An antibody against this site on the DUF695 domain-containing protein from Cryptosporangium had a mixed surface to deal with. Glutamates, glutamines and an arginine sat among aromatic rings, so covering the nonpolar parts also meant accommodating polar groups that would otherwise pair with water.

Target: MADVAEHVVVARYRLAPGPSGTATNLANVYQLEEQLASAIETAGAGEFEQPQFGRDESGENELVLSAYGPDANRLFAAMEPALRSFPARPASVLLHYGAYDDPNAAEQLVRL

Starting antibody Fv: VH: EVTLKESGPALVKPTQTLTLTCTFSGFSLSTSDLNAGWIRQPPGKALEWLANIQGPYNRHYNPSLKNRLTISKDTSKNQVVLTMTNMDPVDTATYYCARDKNGYFDVWGQGTMVTVSS VL: DIQMTQSPSSLSASVGDRVTITCLASEDILNLLAWYQQKPGKAPKLLIYAADMLQSGVPSRFSGSGSGTDYTLTISSLQPEDFATYYCQQGWDNPLTFGGGTKVEIK

Computed backbone of the complex, before any changes:
């Protein structure tokens, strides 16, 4: 069997509303993206997906940063310094120890 | 240094399925270099986004073309493929593939003209 | 769907003129806005991303500004190679949408 289920790490950040909000500085988001992609590649821990913007269940602006690889713990360890340095709050990281659509995979939630 | 080229039929009959392939070329292409979108432009008209693919978990489609579009990526061939079903003469357009960098399209193919007629 | 309203739809200008093109989004797009240049028979070319960031290789006479719903592309001194059609595009919400275009013609 060539298919191996990969783990997923998902970081979520609340973004401040409006054009004057500090969390809408896109240069800082793109810098974070480069830092995450570089850290993951250097560690050989997996692959980073592009940032996704959207609204959470309460309608608030949200930034979602996702990565996948064979081991969510190694993936998160590579990502963690950059994730903690990005100042938008509240923020959390979900470690999903299995395929992204596997409802039975173990999970760990980390607050930043 | 990264270039994209569209390939597929120039002429399609109504009701047929269109399959377009975007082939990436360049030195040391990464998985994220193969993030791509498809955009079309009817003659003399504005650009219309069709779909993008940004990884195994992020595929998005223009809802106005709901259920007609499928996008896939084959990293072993450096290709992104768009399938569009039930073609109609109003779908006559130039079809572009473009590299998707954070929702912006920073590198474009030359485009391929697709005419839909009997 | 986010509607992108571009104005003017066309303009005539001379070499050396300052040209301003506007793009209005139907809702806040959080500066997730791009500007493209398209010459006849050619693919679009990215000029500006994130509302005000100049793409590598694009001349500094091009600049972007704006926030919220109101965005502007400025060409500070129009050159012969700048006669083209310009499009804005929002990247905030699907479907990704383009403005209707602004054709810049020689006077």
């Amino acid at each position: 069997m060539a298919d191996v289920a990969e783990h997923v790490v998902v970081a979520r950040y609340r973004l401040a509303p409006g054009p004057s909000g500090t969390a809408t500085n896109l240069a800082n988001v793109y810098q974070l993206e480069e830092q995450l992609a570089s850290a993951i590649e250097t560690a050989g821990a997996g692959e980073f997906e592009q940032p996704q913007f959207g609204r959470d269940e309460s309608g608030e602006n949200e930034l979602v940063l996702s990565a996948y690889g064979p081991d969510a713990n190694r993936l998160f360890a590579a990502m963690e310094p950059a994730l903690r340095s990005f100042p938008a709050r509240p923020a959390s990281v979900l470690l999903h120890y299995g395929a992204y659509d596997d409802p039975n995979a173990a999970e760990q939630l980390v607050r930043l | 240094e990264v270039t994209l080229k569209e390939s597929g039929p120039a002429l399609v009959k109504p009701t047929q399925t269109l399959t377009l392939t975007c082939t990436f070329s360049g030195f040391s292409l990464s998985t994220s270099d193969l993030n791509a979108g498809w955009i079309r432009q009817p003659p003399g008209k504005a650009l219309e986004w069709l779909a993008n693919i940004q990884g195994p978990y992020n595929r998005h489609y223009n809802p106005s073309l709901k259920n007609r579009l499928t996008i896939s990526k084959d990293t072993s061939k450096n290709q992104v493929v768009l399938t569009m079903t039930n073609m109609d003469p109003v779908d006559t357009a130039t079809y572009y593939c473009a590299r998707d960098k954070n929702g912006y399209f920073d590198v474009w193919g030359q485009g391929t003209m697709v005419t839909v007629s009997s | 769907d986010i509607q992108m309203t571009q104005s003017p739809s066309s303009l005539s200008a001379s070499v050396g003129d300052r040209v301003t093109i506007t793009c209005l989004a139907s809702e806040d797009i959080l500066n997730l806005l791009a500007w493209y240049q398209q010459k006849p028979g050619k693919a679009p070319k990215l000029l500006i991303y994130a509302a005000d960031m100049l793409q590598s290789g694009v001349p500094s006479r091009f600049s972007g500004s704006g926030s919220g719903t109101d965005y502007t592309l400025t060409i500070s001194s129009l050159q012969p190679e700048d006669f083209a059609t310009y499009y804005c595009q929002q990247g905030w919400d699907n479907p990704l949408t383009f403005g209707g275009g602004t054709k810049v013609e020689i006077k």

All structures and binding outcomes here were computed, and none was measured in an experiment. Numbering runs sequentially along each chain rather than following an antibody scheme. Antibody residues are marked heavy-chain or light-chain, and the rest belong to the target. Each design was built on the best one so far, called the reference.

## Design 1: heavy-chain Asp100Glu, light-chain Leu30Tyr

The model suggested that heavy-chain Asp100Glu with light-chain Leu30Tyr left affinity far lower. In CDR-H3, the longer acid hydrogen-bonded to Gln50 through its backbone instead of its side chain. The CDR-L1 tyrosine traded leucine's packing against Asn61 for a hydrogen bond and reached Gly18 and Thr22. Contacts with Leu26 and Tyr30 were lost elsewhere, so added bulk may have disturbed the fit, though neither mutation was isolated.

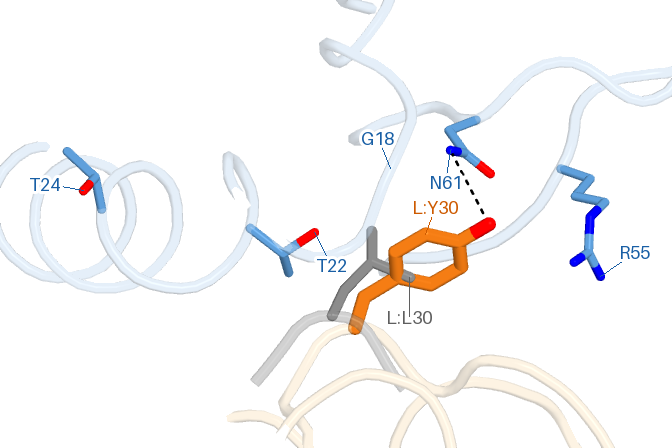
Light-chain Leu30Tyr, with the old side chain gray, the new one orange, and target residues including Gly18, Thr22 and Asn61 blue. The close-ups each come from a single predicted structure, whose polar contacts are dashed; some don't hold up in repeat predictions, and the text doesn't count them.

## Design 2: light-chain Trp92His

With light-chain Trp92His in place, predicted binding was about the same, and the starting antibody remained the reference. The CDR-L3 tryptophan had rested against Phe53, Gly54 and Asn61, whereas histidine lay against Gly54 and Arg55. The large ring seemed dispensable, although new heavy-chain contacts may have compensated.

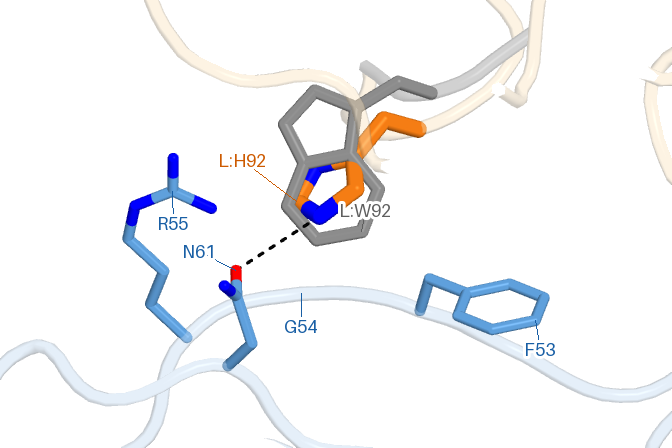
Light-chain Trp92His beside target Phe53, Gly54, Arg55 and Asn61.

## Design 3: heavy-chain Asn35Ile, light-chain Asn31Asp

Next to the reference, the variant with heavy-chain Asn35Ile and light-chain Asn31Asp was predicted to bind far worse. The CDR-H1 isoleucine pressed against Gln50, which asparagine had only grazed, while the CDR-L1 position stayed at the fringe of Leu26. Heavy-chain Gln54 lost its hydrogen bond to Gln52, and light-chain Tyr49 lost contact with Tyr30. Either a branched hydrocarbon beside polar Gln50 or the new charge could have been responsible.

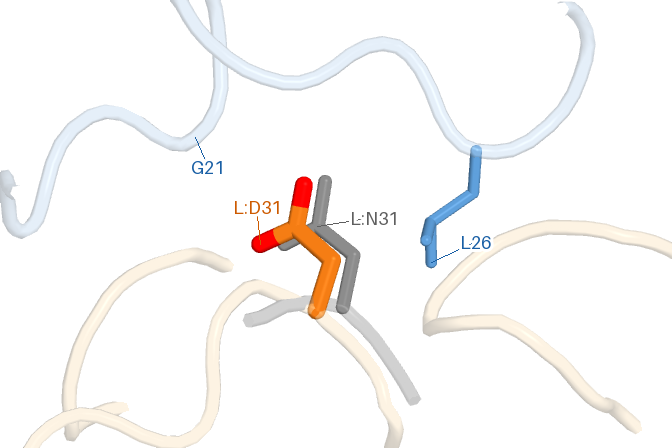
Light-chain Asn31Asp with target Gly21 and Leu26.

## Design 4: heavy-chain His60Phe, light-chain Trp92Lys

Heavy-chain His60Phe and light-chain Trp92Lys together made predicted binding stronger, and both were carried forward. The contacts did not readily explain why. The CDR-H2 phenylalanine only brushed Gln52, as histidine had, and the lysine gave up tryptophan's packing to sit near the similarly charged Arg55. Heavy-chain Tyr57 did gain a hydrogen bond to Glu6, but that had also appeared in design 2 without a benefit.

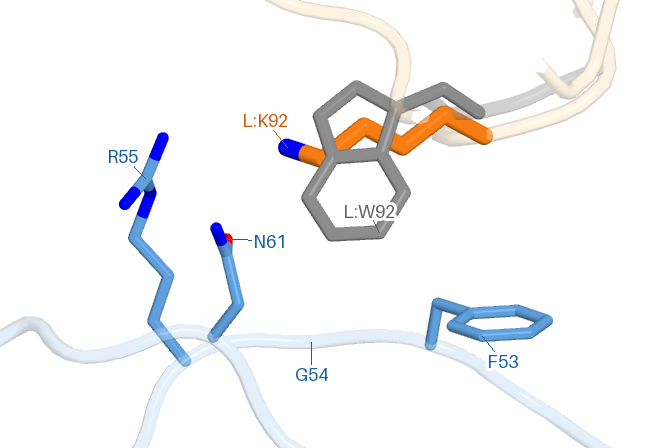
Light-chain Trp92Lys with target Phe53, Gly54, Arg55 and Asn61.

## Design 5: heavy-chain Asn58Lys

With heavy-chain Asn58Lys, computed affinity went up, making this the new reference. The CDR-H2 asparagine had hydrogen-bonded to Glu49. Lysine lay along that glutamate, formed a salt bridge with it, and hydrogen-bonded to Gln52 and Ser66, while heavy-chain Gln54 gained contacts with Glu49 and the Gln50 backbone. This lone mutation probably worked because a long, positive side chain could both pair with the acid and reach the acceptors around it.

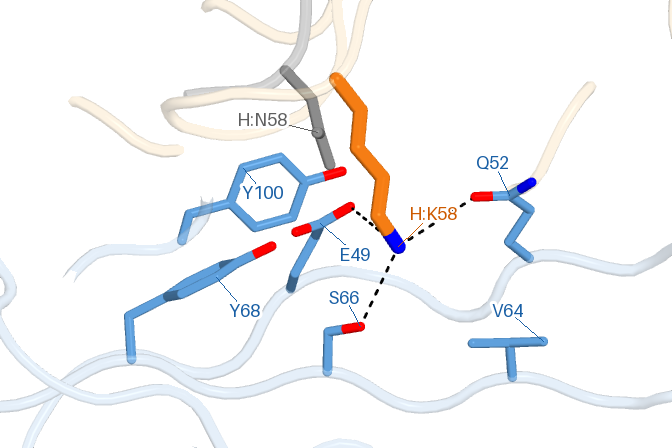
Heavy-chain Asn58Lys among target residues including Glu49, Gln52 and Ser66.

## Design 6: heavy-chain Tyr57Asp, light-chain Asn31Asp

Predicted binding with heavy-chain Tyr57Asp and light-chain Asn31Asp worsened sharply. The CDR-H2 tyrosine had packed against target Tyr68 and Tyr100 and hydrogen-bonded to the Ala5 backbone, while the asparagine had hardly reached Leu26. The variant could not be placed reliably on the target, leaving lost aromatic packing as a reasonable but unconfirmed explanation.

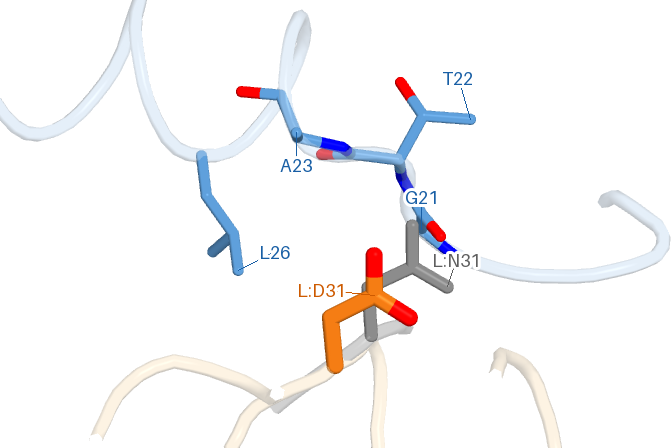
Light-chain Asn31Asp near target Gly21, Thr22, Ala23 and Leu26.

## Design 7: heavy-chain Tyr57Asp, light-chain Met53Ile

The model put affinity far lower for heavy-chain Tyr57Asp combined with light-chain Met53Ile. Again no trustworthy complex emerged, so it was unclear whether isoleucine could replace the CDR-L2 methionine against Ala27 and Tyr30. Suspicion fell on the mutation shared with design 6, which removed a ring and added an acid near an acidic surface, but it was never tested alone.

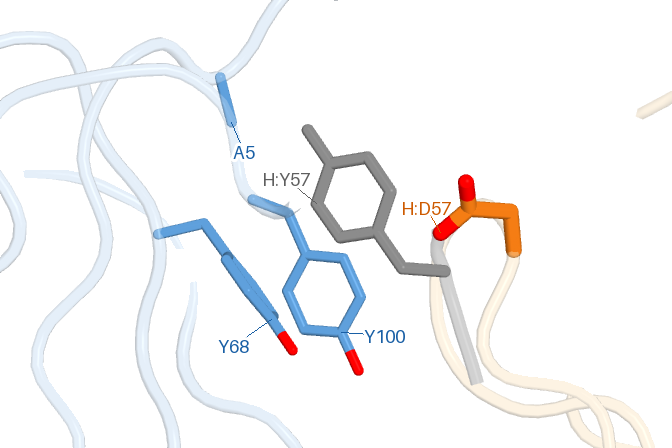
Heavy-chain Tyr57Asp, laid onto the reference pose, with target Ala5, Tyr68 and Tyr100.

## Design 8: heavy-chain Asn102Lys

Carrying heavy-chain Asn102Lys, the antibody was expected to bind about as well as before, so the reference stood. In CDR-H3, lysine kept the Tyr30 contact, turned a hydrogen bond with Glu33 into a salt bridge, and added packing against Gln50 and Pro51. Losses elsewhere, including hydrogen bonds from heavy-chain Asn35 to Gln50 and heavy-chain Tyr104 to Tyr30, may have cancelled those gains.

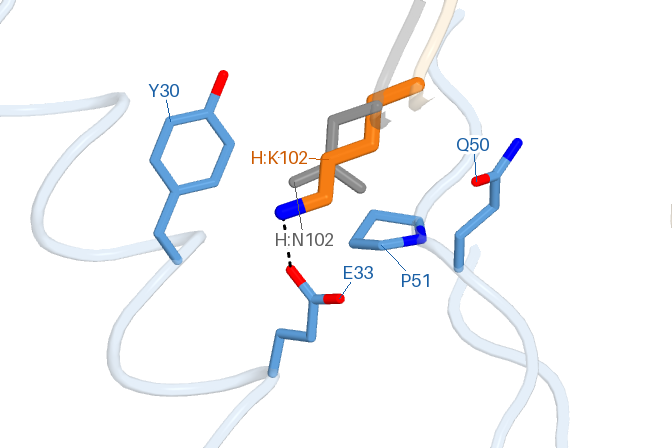
Heavy-chain Asn102Lys with target Tyr30, Glu33, Gln50 and Pro51.

## Design 9: heavy-chain Gln54Asp and Tyr104Ile

Compared with the reference, the heavy-chain Gln54Asp and Tyr104Ile variant bound worse in the model. The CDR-H2 aspartate held on to Gln50 but lost glutamine's contacts with Glu49, plausibly because the acids repelled each other. The CDR-H3 isoleucine found no lasting partner where tyrosine had hydrogen-bonded to Tyr30, and heavy-chain Lys58 lost its bond to Gln52. Either mutation could have carried the cost.

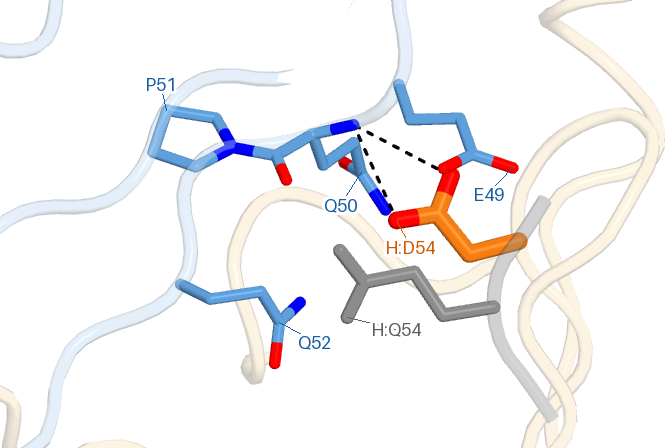
Heavy-chain Gln54Asp beside target Glu49, Gln50, Pro51 and Gln52.

## Design 10: heavy-chain Pro56Asn, light-chain Glu27Gln

Heavy-chain Pro56Asn with light-chain Glu27Gln made predicted binding much weaker. The proline had rested on Tyr68, and the CDR-L1 glutamate had formed a salt bridge with Arg55. No dependable arrangement was found for the variant. Removing proline may have loosened CDR-H2, while glutamine lacked the charge needed for that bridge.

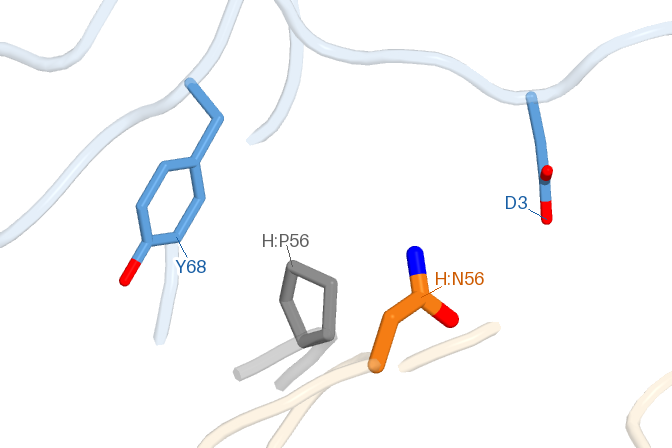
Heavy-chain Pro56Asn, superimposed on the reference pose, with target Asp3 and Tyr68.

## Design 11: heavy-chain Asp100Gly, light-chain Lys92Leu

Computed affinity rose with heavy-chain Asp100Gly and light-chain Lys92Leu, and both entered the reference. Leucine removed the positive charge beside Arg55, packed against Asn61 where lysine had hydrogen-bonded, and paired its backbone with that of Gly54. Glycine replaced aspartate's side-chain bond to Gln50 with a backbone one, and the backbones of heavy-chain Ser32 and Asp33 engaged Glu47 and Gln50, respectively.

Reduced repulsion and these added bonds plausibly outweighed the contacts lost by heavy-chain Gln54 and Tyr104. Glutamate had made the same switch as glycine in design 1, so that switch alone did not account for the result.

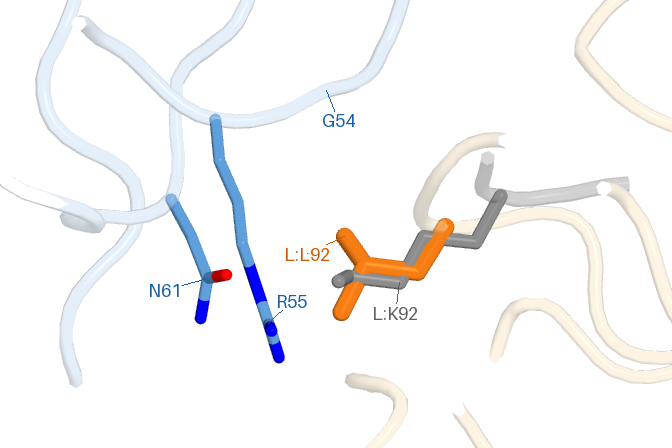
Light-chain Lys92Leu with target Gly54, Arg55 and Asn61.

## Design 12: heavy-chain Gln54Ile, light-chain Tyr49Trp

The model suggested that heavy-chain Gln54Ile with light-chain Tyr49Trp left affinity roughly where it was, and neither was kept. Isoleucine still lay against Glu49 but lacked the hydrogen bond to the Gln50 backbone. The framework tryptophan met Tyr30 as tyrosine had, while light-chain Met53 lost touch with Ala27 and Tyr30. The larger ring may simply have taken over from its neighbor.

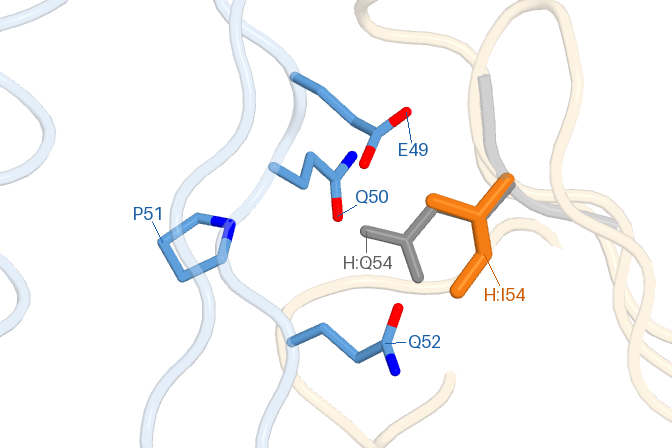
Heavy-chain Gln54Ile with target Glu49, Gln50, Pro51 and Gln52.

## Design 13: light-chain Leu92Arg

With light-chain Leu92Arg in place, the antibody was predicted to bind worse. Arginine hydrogen-bonded to Asn61 and lay against Arg55, but the backbone bond to Gly54 disappeared, as did the contact between light-chain Leu30 and target Leu15. Charge repulsion and the lost backbone pairing were likely causes, which would imply that design 4 had improved despite its lysine's charge.

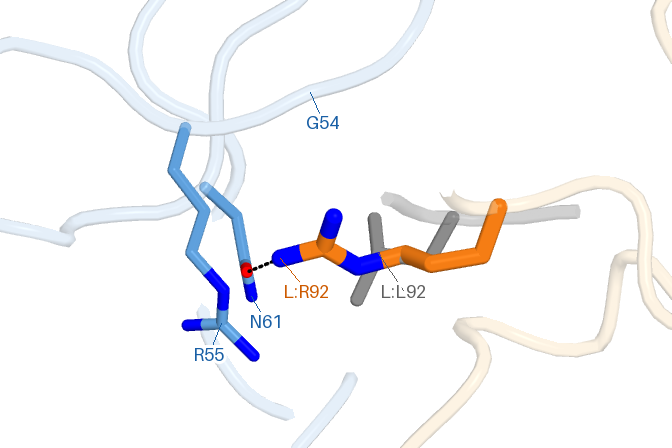
Light-chain Leu92Arg beside target Gly54, Arg55 and Asn61.

## Design 14: light-chain Glu27Gln and Leu92Thr

Against the reference, the light-chain Glu27Gln and Leu92Thr variant showed weaker modeled binding. Glutamine reduced the Arg55 salt bridge to a hydrogen bond, and threonine kept the Gly54 backbone pairing but lost leucine's packing against Asn61. Light-chain Asp28 and Asp93 gained a backbone hydrogen bond and a salt bridge to Arg55, respectively, apparently without making up the difference.

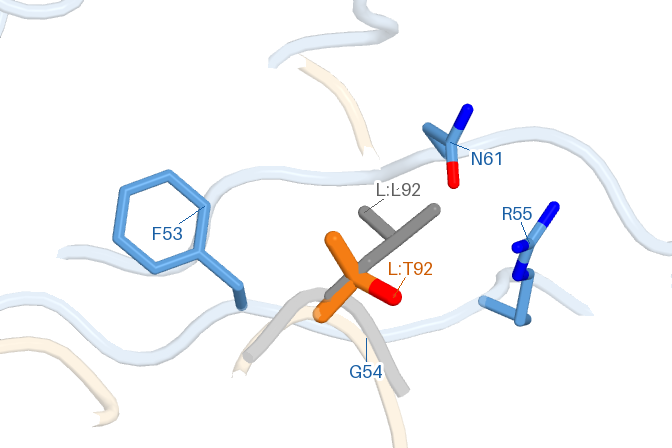
Light-chain Leu92Thr with target Phe53, Gly54, Arg55 and Asn61.

## Design 15: heavy-chain Asp33His, light-chain Asp93Gln

Predicted binding with heavy-chain Asp33His and light-chain Asp93Gln worsened. In CDR-H1, histidine bonded to the Phe48 backbone, and the position's own backbone bond to Gln50 was lost. The CDR-L3 glutamine still touched Arg55 but offered no opposing charge. Either loss could have mattered.

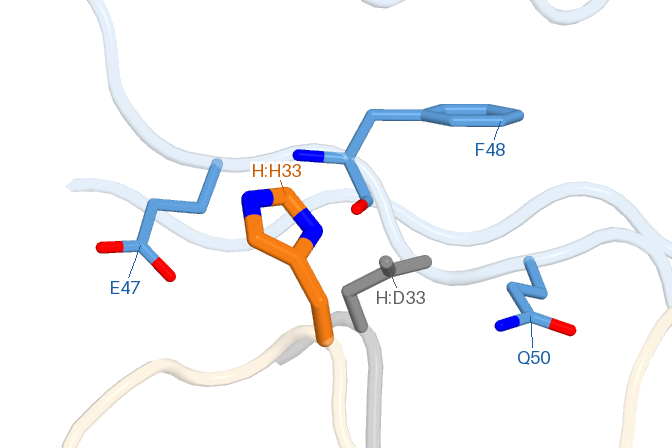
Heavy-chain Asp33His near target Glu47, Phe48 and Gln50.

## What the predictions favored

Design 11 was the best overall, with far better predicted binding than the start. It carried heavy-chain Asn58Lys, His60Phe and Asp100Gly, plus light-chain Trp92Leu by way of lysine.

Final antibody Fv: VH: EVTLKESGPALVKPTQTLTLTCTFSGFSLSTSDLNAGWIRQPPGKALEWLANIQGPYKRFYNPSLKNRLTISKDTSKNQVVLTMTNMDPVDTATYYCARGKNGYFDVWGQGTMVTVSS VL: DIQMTQSPSSLSASVGDRVTITCLASEDILNLLAWYQQKPGKAPKLLIYAADMLQSGVPSRFSGSGSGTDYTLTISSLQPEDFATYYCQQGLDNPLTFGGGTKVEIK

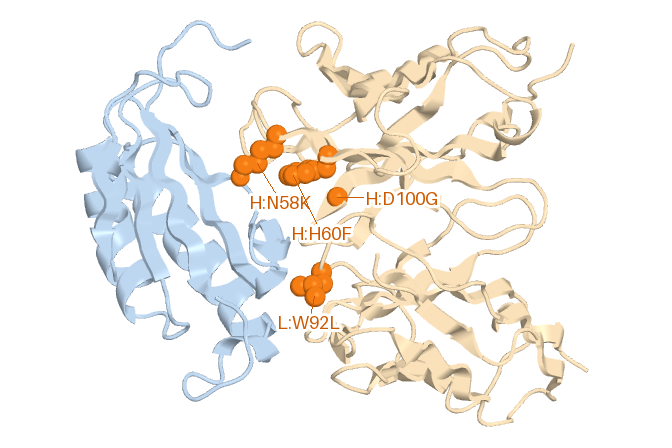
The final complex, with the target pale blue, the antibody pale orange, and side chains that differ from the start as orange spheres.

The clearest preference was for lysine at heavy-chain 58, reaching Glu49, Gln52 and Ser66. Beside it, the predictions favored keeping the rings of heavy-chain Pro56 and Tyr57 against the patch formed by target Tyr68 and Tyr100. Gln50 was held by polar groups, including heavy-chain Asn35 and the backbones of heavy-chain Asp33 and Gly100. That glycine and heavy-chain Phe60 each arrived with another mutation, so their own contributions remained uncertain.

Near Arg55, the favored combination was acids at light-chain 27 and 93 with an uncharged, nonpolar leucine at light-chain 92. Light-chain Leu32, Tyr49, Ala50 and Met53 supplied hydrophobic cover for target Leu26, Ala27 and Tyr30, while a neutral amide at heavy-chain 102 sufficed for Glu33.

The predictions argued against arginine at light-chain 92 and, from paired mutations only, against aspartate at heavy-chain 54, heavy-chain 57 or light-chain 31. Even a complementary charge gave no assurance of better predicted binding, since it paid off at Glu49, where neighboring contacts survived, but not at Glu33, where some were lost.